User: The target is an S-protein homolog from Cucurbitaceae: MESVNPLCFILLLGLGSNMLMKPCFAQPTESKVQLPFSRWQVTIYNHMIDSTLMVHCKSKDNDLGRHEIKQGDNYFLKFKENIWQTTQFWCHFSSKYGQVTGDVFWPEEGSRLSDECNDHNCVWSAQDGGIFLLRGSINSYQLAYPWKK

The starting minibinder is: DDEENMSLADLIEEMFLKFLQDLGVDISDVNFVTAQNDNEFALSLKVKGKGGKAVKKLVKAAEKIVKKTKGNKAKSVKKIRKEFKKQKKASQ

Here is the predicted structure of the unmutated complex.
Amino acid sequence: MESVNPLCFILLLGLGSNMLMKPCFAQPTESKVQLPFSRWQVTIYNHMIDSTLMVHCKSKDNDLGRHEIKQGDNYFLKFKENIWQTTQFWCHFSSKYGQVTGDVFWPEEGSRLSDECNDHNCVWSAQDGGIFLLRGSINSYQLAYPWKK
Amino acid sequence: DDEENMSLADLIEEMFLKFLQDLGVDISDVNFVTAQNDNEFALSLKVKGKGGKAVKKLVKAAEKIVKKTKGNKAKSVKKIRKEFKKQKKASQ
């Protein structure tokens, strides 16, 4: 298992016994209070120069199917976090640069994704190098999942 | 409350939750997820037991309607509400 400094990856077991890599980020000293039943959105942009993005997202209870995202367009999921705060989504991404599977929403334990999501909108970007997370805490994209050929 | 300020996805979720609530399904355990891009709209809803078959039909109908209307909120909501009325009548 390889970790990328300052971006690390941790293995999380999903409720479907799915072992996926997800990025780790330095956590701020102050934590935001997360309320159950909060509405969330995960947005995935296709910012690649010249490729269509195929995306297939799932959770334990939901399979959202395959979708093709044109260059310059986006795809988003809307959902309510469950009362146990165990909601997890993972997506398979495919492009002319390769493919990769990774989490795009996960529980607050360990990695604090919510600190990177403005207004409960977690923004991801497919770029020529891979899948990037928009880190709201620093207003910058960081590579999370490089393409694999 | 205010349909003008609600997204198409939120309105569709409200219709499904109301339909399930009218059937006596406990909606606190229902995971409703929408996914959307330009002209594509996908719904995922897992319902155990009562109403599951009707929900599958309504999901397919809603997805088809949103695709046909190219995501137009007013046209989609109108047509989808008709499908819910049809399914409610068929279940009585």

Model: Every structure and outcome discussed here is predicted by computation rather than measured.

User: What happens with E13->R, in the binder's first helix?

Model: It comes out far behind the starting design in the prediction. E13 forms salt bridges with the target's R39 and K80, whereas the arginine version has no reliable placement. Putting a positive charge beside two others probably turns attraction into repulsion.

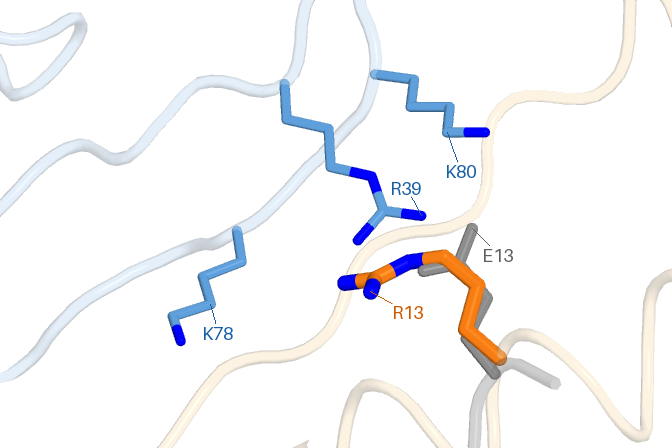
E13->R is shown with the old side chain in gray, the new one in orange, and the target's R39, K78 and K80 in blue. In every panel, a dashed line is a polar contact in that particular model; the text follows the consensus of the predictions, so the two can differ.

User: What about F32->Y in the first strand, with E40->Y and K46->E in the second?

Model: That design falls behind the start. Originally, F32 grazes the target's K78 and F79, E40 hydrogen-bonds to its H67, and K46 makes a salt bridge with its D61. No convincing complex emerges afterward. E46 may repel that aspartate, but the three effects cannot be separated.

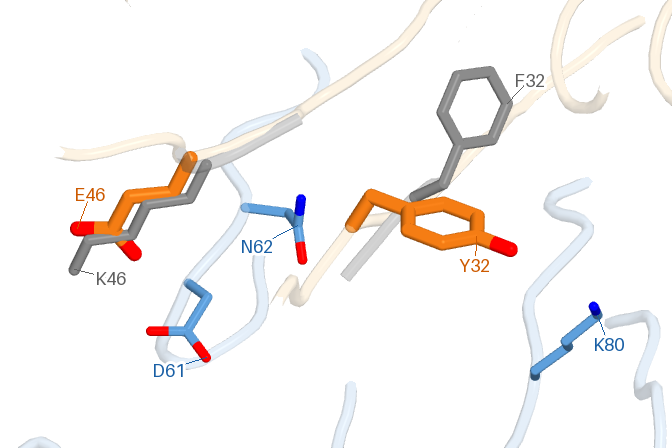
F32->Y and K46->E are laid onto the earlier design's pose, near target D61, N62 and K80.

User: And S44->N, in the second strand?

Model: The prediction puts it far behind the start. S44 sits against target N62 and hydrogen-bonds to it through both backbone and side chain. With asparagine, the binder's position becomes uncertain, suggesting that this spot suits a small side chain.

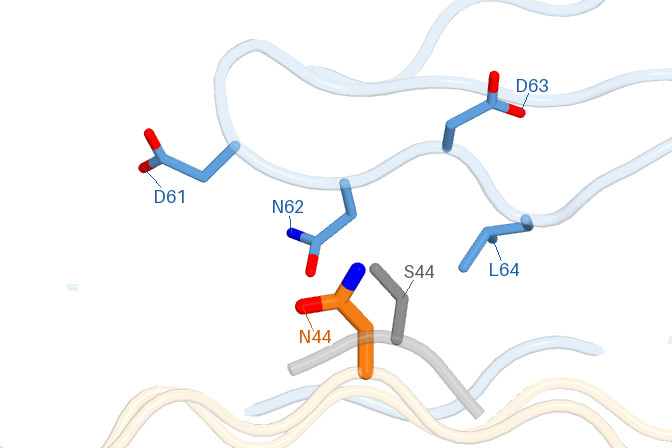
S44->N appears with target D61, N62, D63 and L64.

User: Suppose T34->L and N37->Q, in the first strand, come with S44->M?

Model: This also lands far behind. In the starting design, T34 pairs backbone to backbone with target K78, while N37 rests on target I69 and hydrogen-bonds to the backbone of target E68. The changed binder cannot be placed with confidence. Methionine lacks the hydroxyl that S44 offers target N62, though any of the changes could contribute.

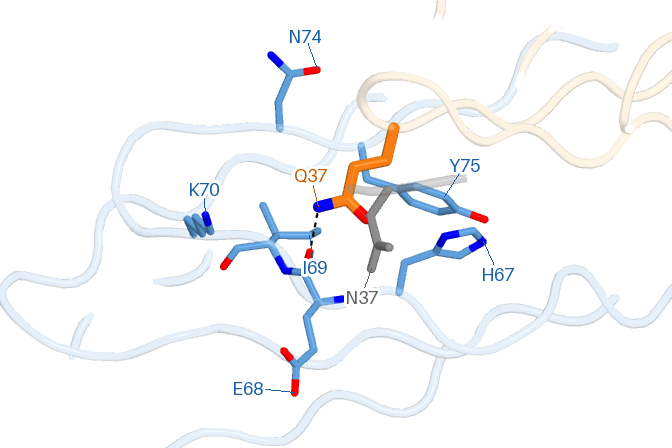
N37->Q is drawn among target H67, E68, I69, K70, N74 and Y75.

User: How does A42->V fare, in the second strand?

Model: It comes out ahead in the prediction and is carried forward as the best design so far. Alanine and valine both only brush the target's L64 and H67, so the contacts don't explain the gain. Valine's preference for strands may help.

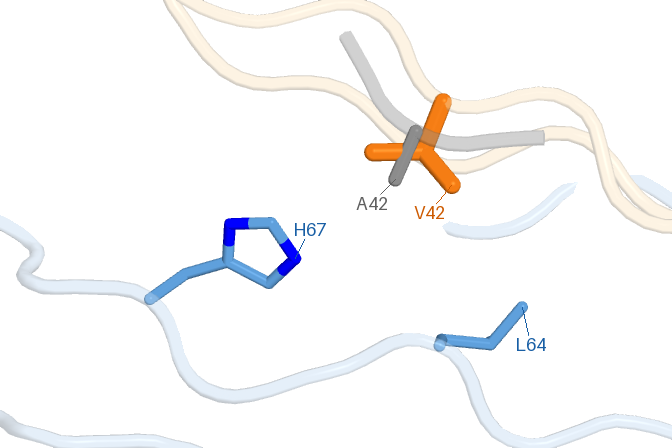
A42->V is shown beside target L64 and H67.

User: On that background, what does E13->K do in the first helix?

Model: It drops far behind the best design so far. The glutamate lies against target K80 and forms salt bridges with it and target R39, while lysine leaves no dependable binding arrangement. As with arginine, charge reversal is the likely cause.

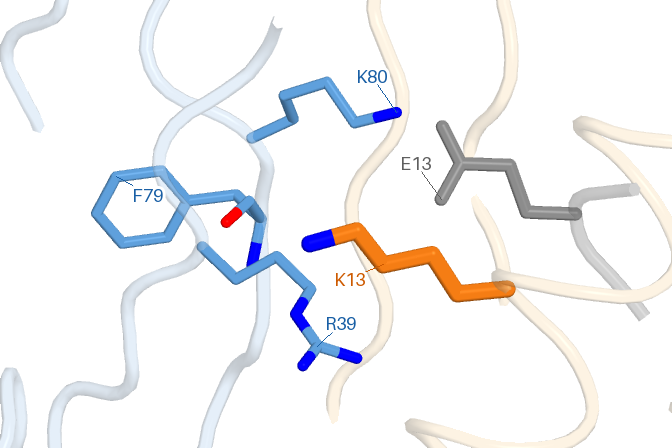
E13->K appears with target R39, F79 and K80.

User: What about Q36->Y, in the first strand?

Model: Tyrosine comes out far behind. Q36 pairs with the backbone of target F76 and also packs against that residue. An aromatic partner might seem to suit phenylalanine, but no clear placement is predicted, perhaps because the rigid ring fits poorly beside the paired strands.

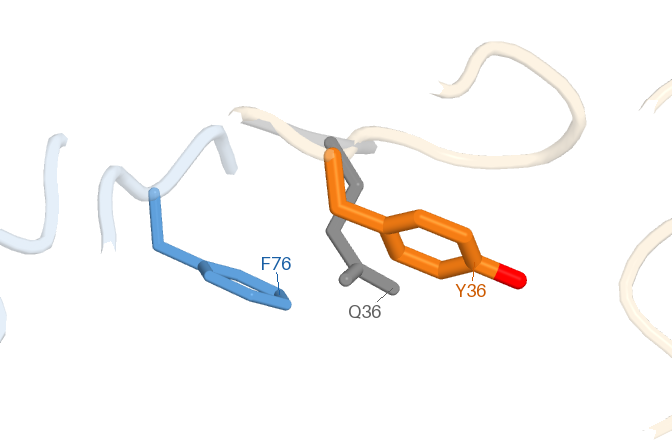
Q36->Y is drawn next to target F76.

User: And D38->L, in the loop between the strands?

Model: This design trails far behind in the prediction. D38 sits near a like charge, target D73, yet replacing it with leucine leaves the complex uncertain. That contact doesn't explain the loss; the loop may need a polar residue.

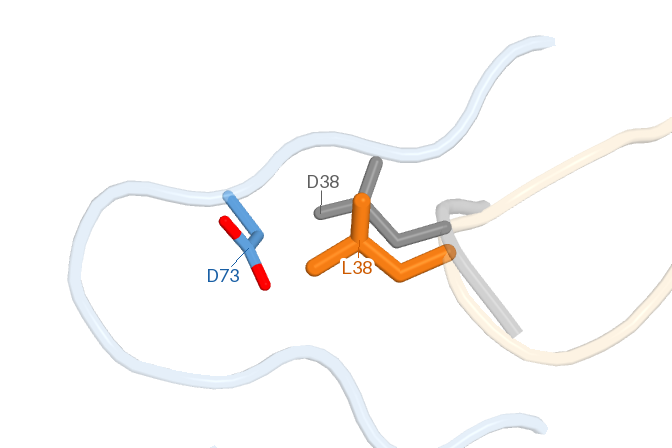
D38->L is shown with target D73.

User: What does L17->Y do, in the first helix?

Model: It comes out about level with the best design so far and is not kept. Leucine has no consistent contact with the target, and tyrosine only skims the target's K80, apparently too lightly to matter.

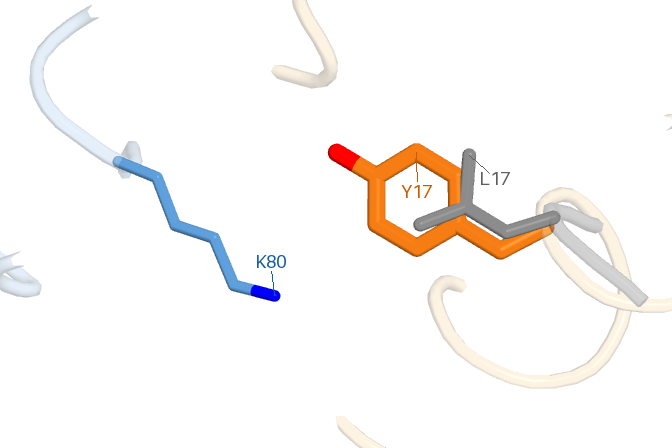
L17->Y appears near target K80.

User: How about S7->D, in the loop before that helix?

Model: The prediction places it ahead, so it joins A42->V in the best design so far. Serine hardly reaches target K78, while aspartate forms a salt bridge with it. Another negative charge plausibly suits a target patch that also holds R39 and K80.

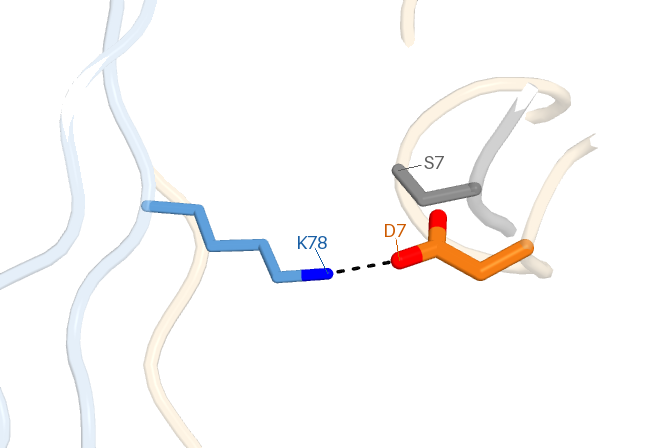
S7->D is drawn with target K78.

User: With D7 in place, what comes of L17->Y?

Model: The result is again about even, and leucine stays. Here neither side chain at this helix position keeps a lasting contact with the target.

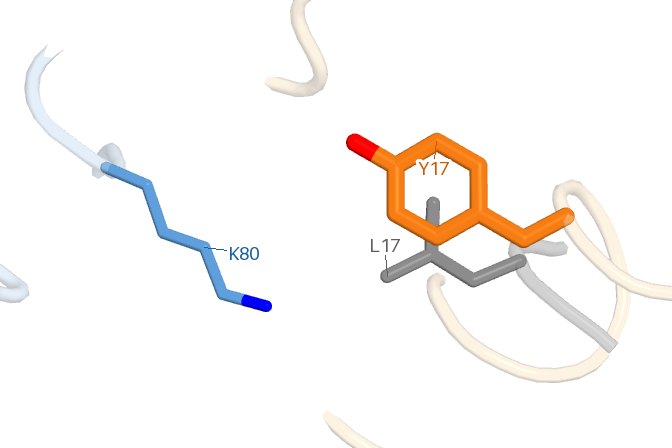
L17->Y and target K80 are shown in close-up.

User: What about S28->A in a loop, N31->T in the first strand and E40->Q in the second?

Model: Together they come out far behind the best design so far. Neither residue at binder position 28 steadily engages the target, and Q40 keeps the hydrogen bond and packing with target H67. T31 rests on target D61 but loses the hydrogen bonds N31 makes to target D61 and N62, while binder A35 gains contact with target L77. The lost bonds are a plausible cause, though no change is isolated.

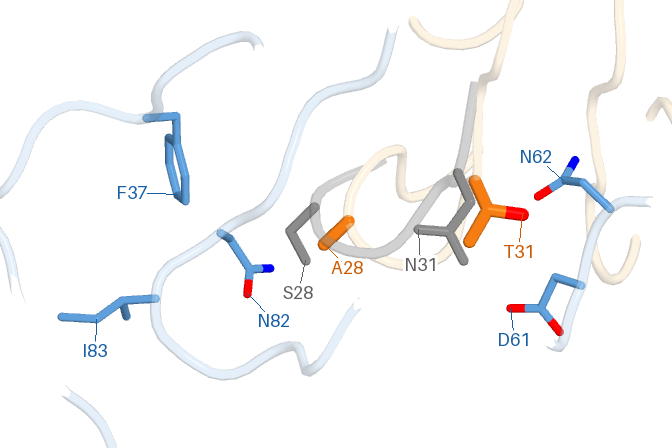
N31->T and S28->A appear with target F37, D61, N62, N82 and I83.

User: How does E13->K fare now that the binder carries D7?

Model: It comes out behind in the prediction. This time the complex shows K13 close to the target's positive R39 and K80, where glutamate makes salt bridges, which supports the repulsion reading. New packing of binder A35 against target L77 apparently doesn't compensate.

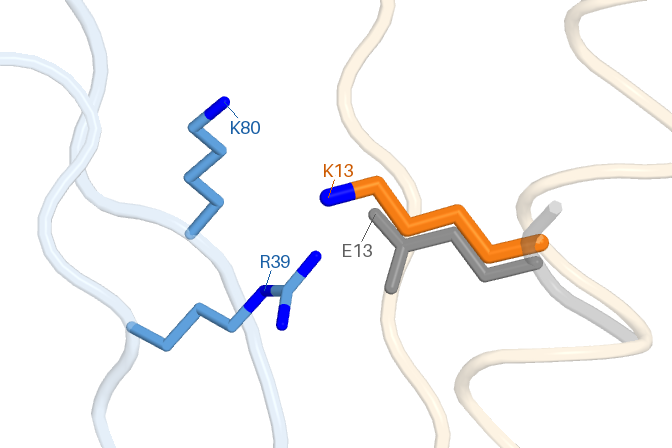
E13->K is shown beside target R39 and K80.

User: And T34->V alone, in the first strand?

Model: That puts the design far behind. Valine preserves the backbone pairing with target K78. Elsewhere, binder N31 loses its backbone hydrogen bond to target N62 and settles against target D61, and binder A35 meets target L64. These small rearrangements don't clearly account for so large a drop.

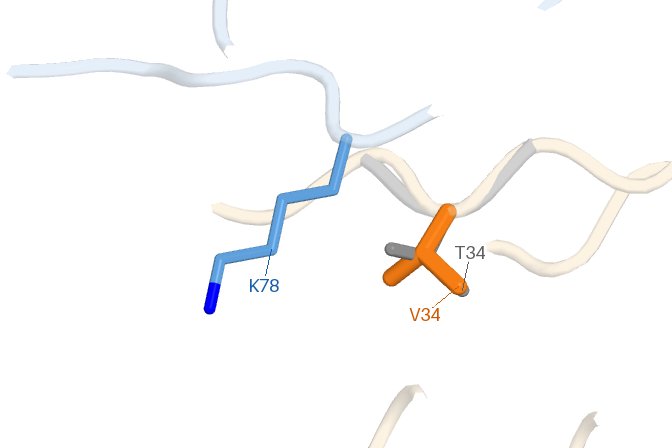
T34->V is drawn with target K78.

User: What does E40->Y do by itself, in the second strand?

Model: It finishes far behind in the prediction. Tyrosine still lies against target H67, but the hydrogen bond disappears and the binder shifts. Its N37 leaves target I69 and Y75, and its D38 moves away from target D73. Although binder N31 and K46 gain contacts with target D61, and A35 with target L64, the bulky ring seems to unseat the loop end of the strands.

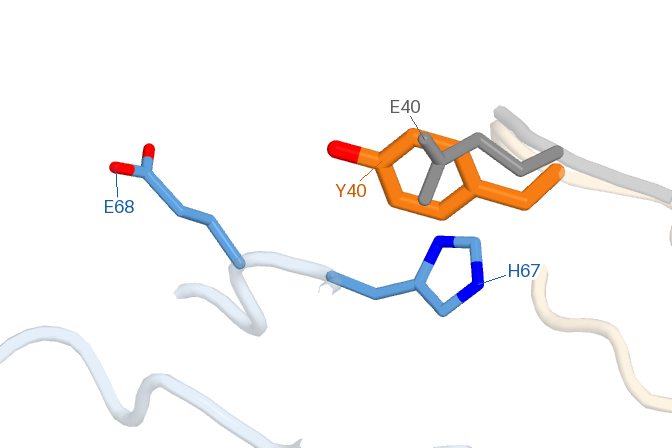
E40->Y appears with target H67 and E68.

User: And E40->R at the same position?

Model: Arginine comes out behind the best design so far. It gives up both the bond and the packing with target H67 and only grazes target E68. Binder N31 changes how it bonds to target N62, A35 reaches target L64, and N37 bonds to the backbone of target N74. Losing the histidine contact probably outweighs these adjustments.

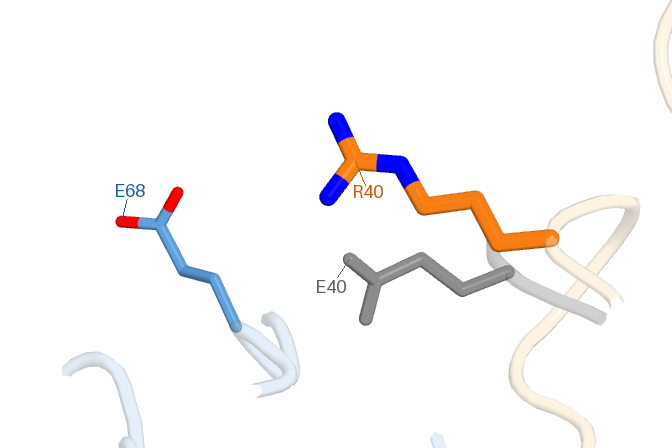
E40->R is shown near target E68, with the old binder laid onto the new pose.

User: What if L17->Y in the helix, T34->V in the first strand and D38->K in the loop come together?

Model: The combination comes out ahead in the prediction, and all three enter the best design so far. Y17 rests against target K80, V34 keeps the backbone pairing with target K78, and K38 replaces a like-charge encounter with packing and a salt bridge to target D73. Binder A9 gains packing with target F76 and K78, and D10 with that same lysine. In exchange, the binder loses E13's salt bridge to target K80, N31's backbone bond to target N62 and V33's contact with target F79.

Since L17->Y alone is neutral and T34->V alone falls far behind, K38 is a tempting explanation. It is not tested alone, however, and the changes may depend on one another.

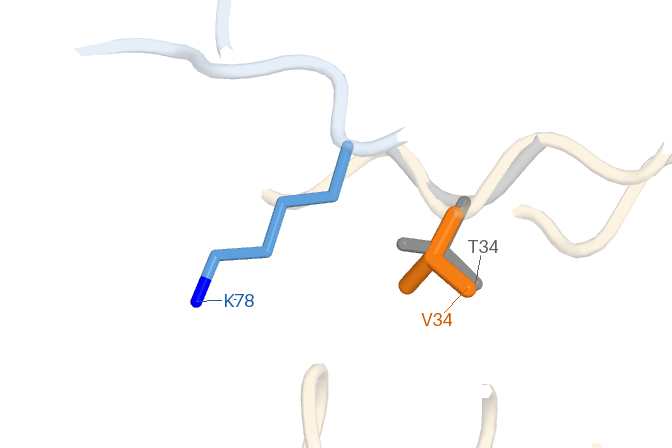
T34->V, one of the three changes, is drawn beside target K78.

User: What happens with N37->V, in the first strand?

Model: It ends up roughly level, so asparagine stays. Both residues touch target I69. Valine trades the hydrogen bond to the backbone of target N74 for packing against target Y75, and the two effects may cancel.

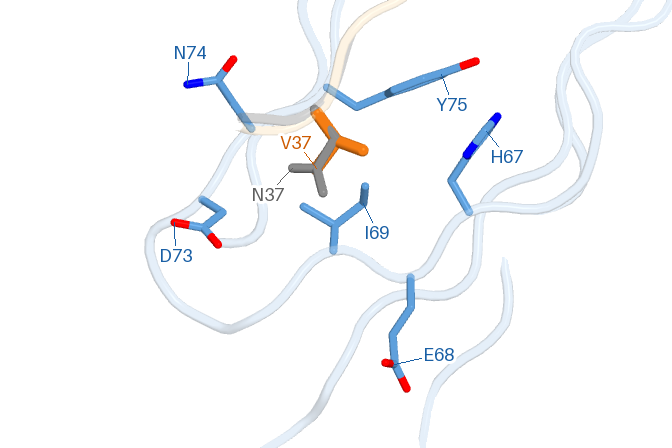
N37->V appears among target H67, E68, I69, D73, N74 and Y75.

User: Which design is best overall?

Model: The one carrying S7->D, L17->Y, T34->V, D38->K and A42->V, which comes out far ahead of the start and has a confidently predicted interface: DDEENMDLADLIEEMFYKFLQDLGVDISDVNFVVAQNKNEFVLSLKVKGKGGKAVKKLVKAAEKIVKKTKGNKAKSVKKIRKEFKKQKKASQ

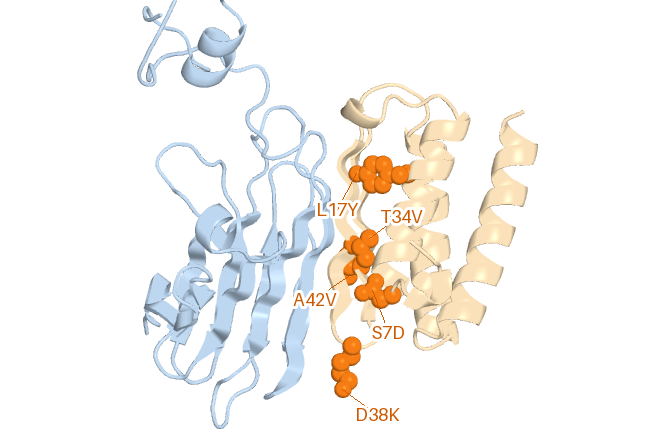
The whole final complex shows the target in pale blue and the binder in pale orange, with side chains that differ from the start as orange spheres.

User: What does this target want from a binder?

Model: The predictions favor a strand whose backbone, at binder positions 34 and 36, pairs with target K78 and F76. Compact hydrophobic residues support it, with V33 against target N62, L64 and F89, and A35 against target Y75. Binder position 37 accepts asparagine or valine, and valine is preferred to alanine at 42.

Around that strand, they favor complementary charges. The binder's acidic D7, D10 and E13 face the target's R39 and K78 patch, while its K38 and K46 meet target D73 and D61. Small polar residues, N31 and S44, supply hydrogen bonds to target D61 and N62. Y17, V34 and K38 are supported as a gain only together.

On the binder, the predictions argue against a positive charge at 13, larger residues at 44, tyrosine at 36, leucine at 38 and valine at 34 on its own. They also favor glutamate over tyrosine or arginine at 40, although its bond to target H67 is not among the final design's contacts.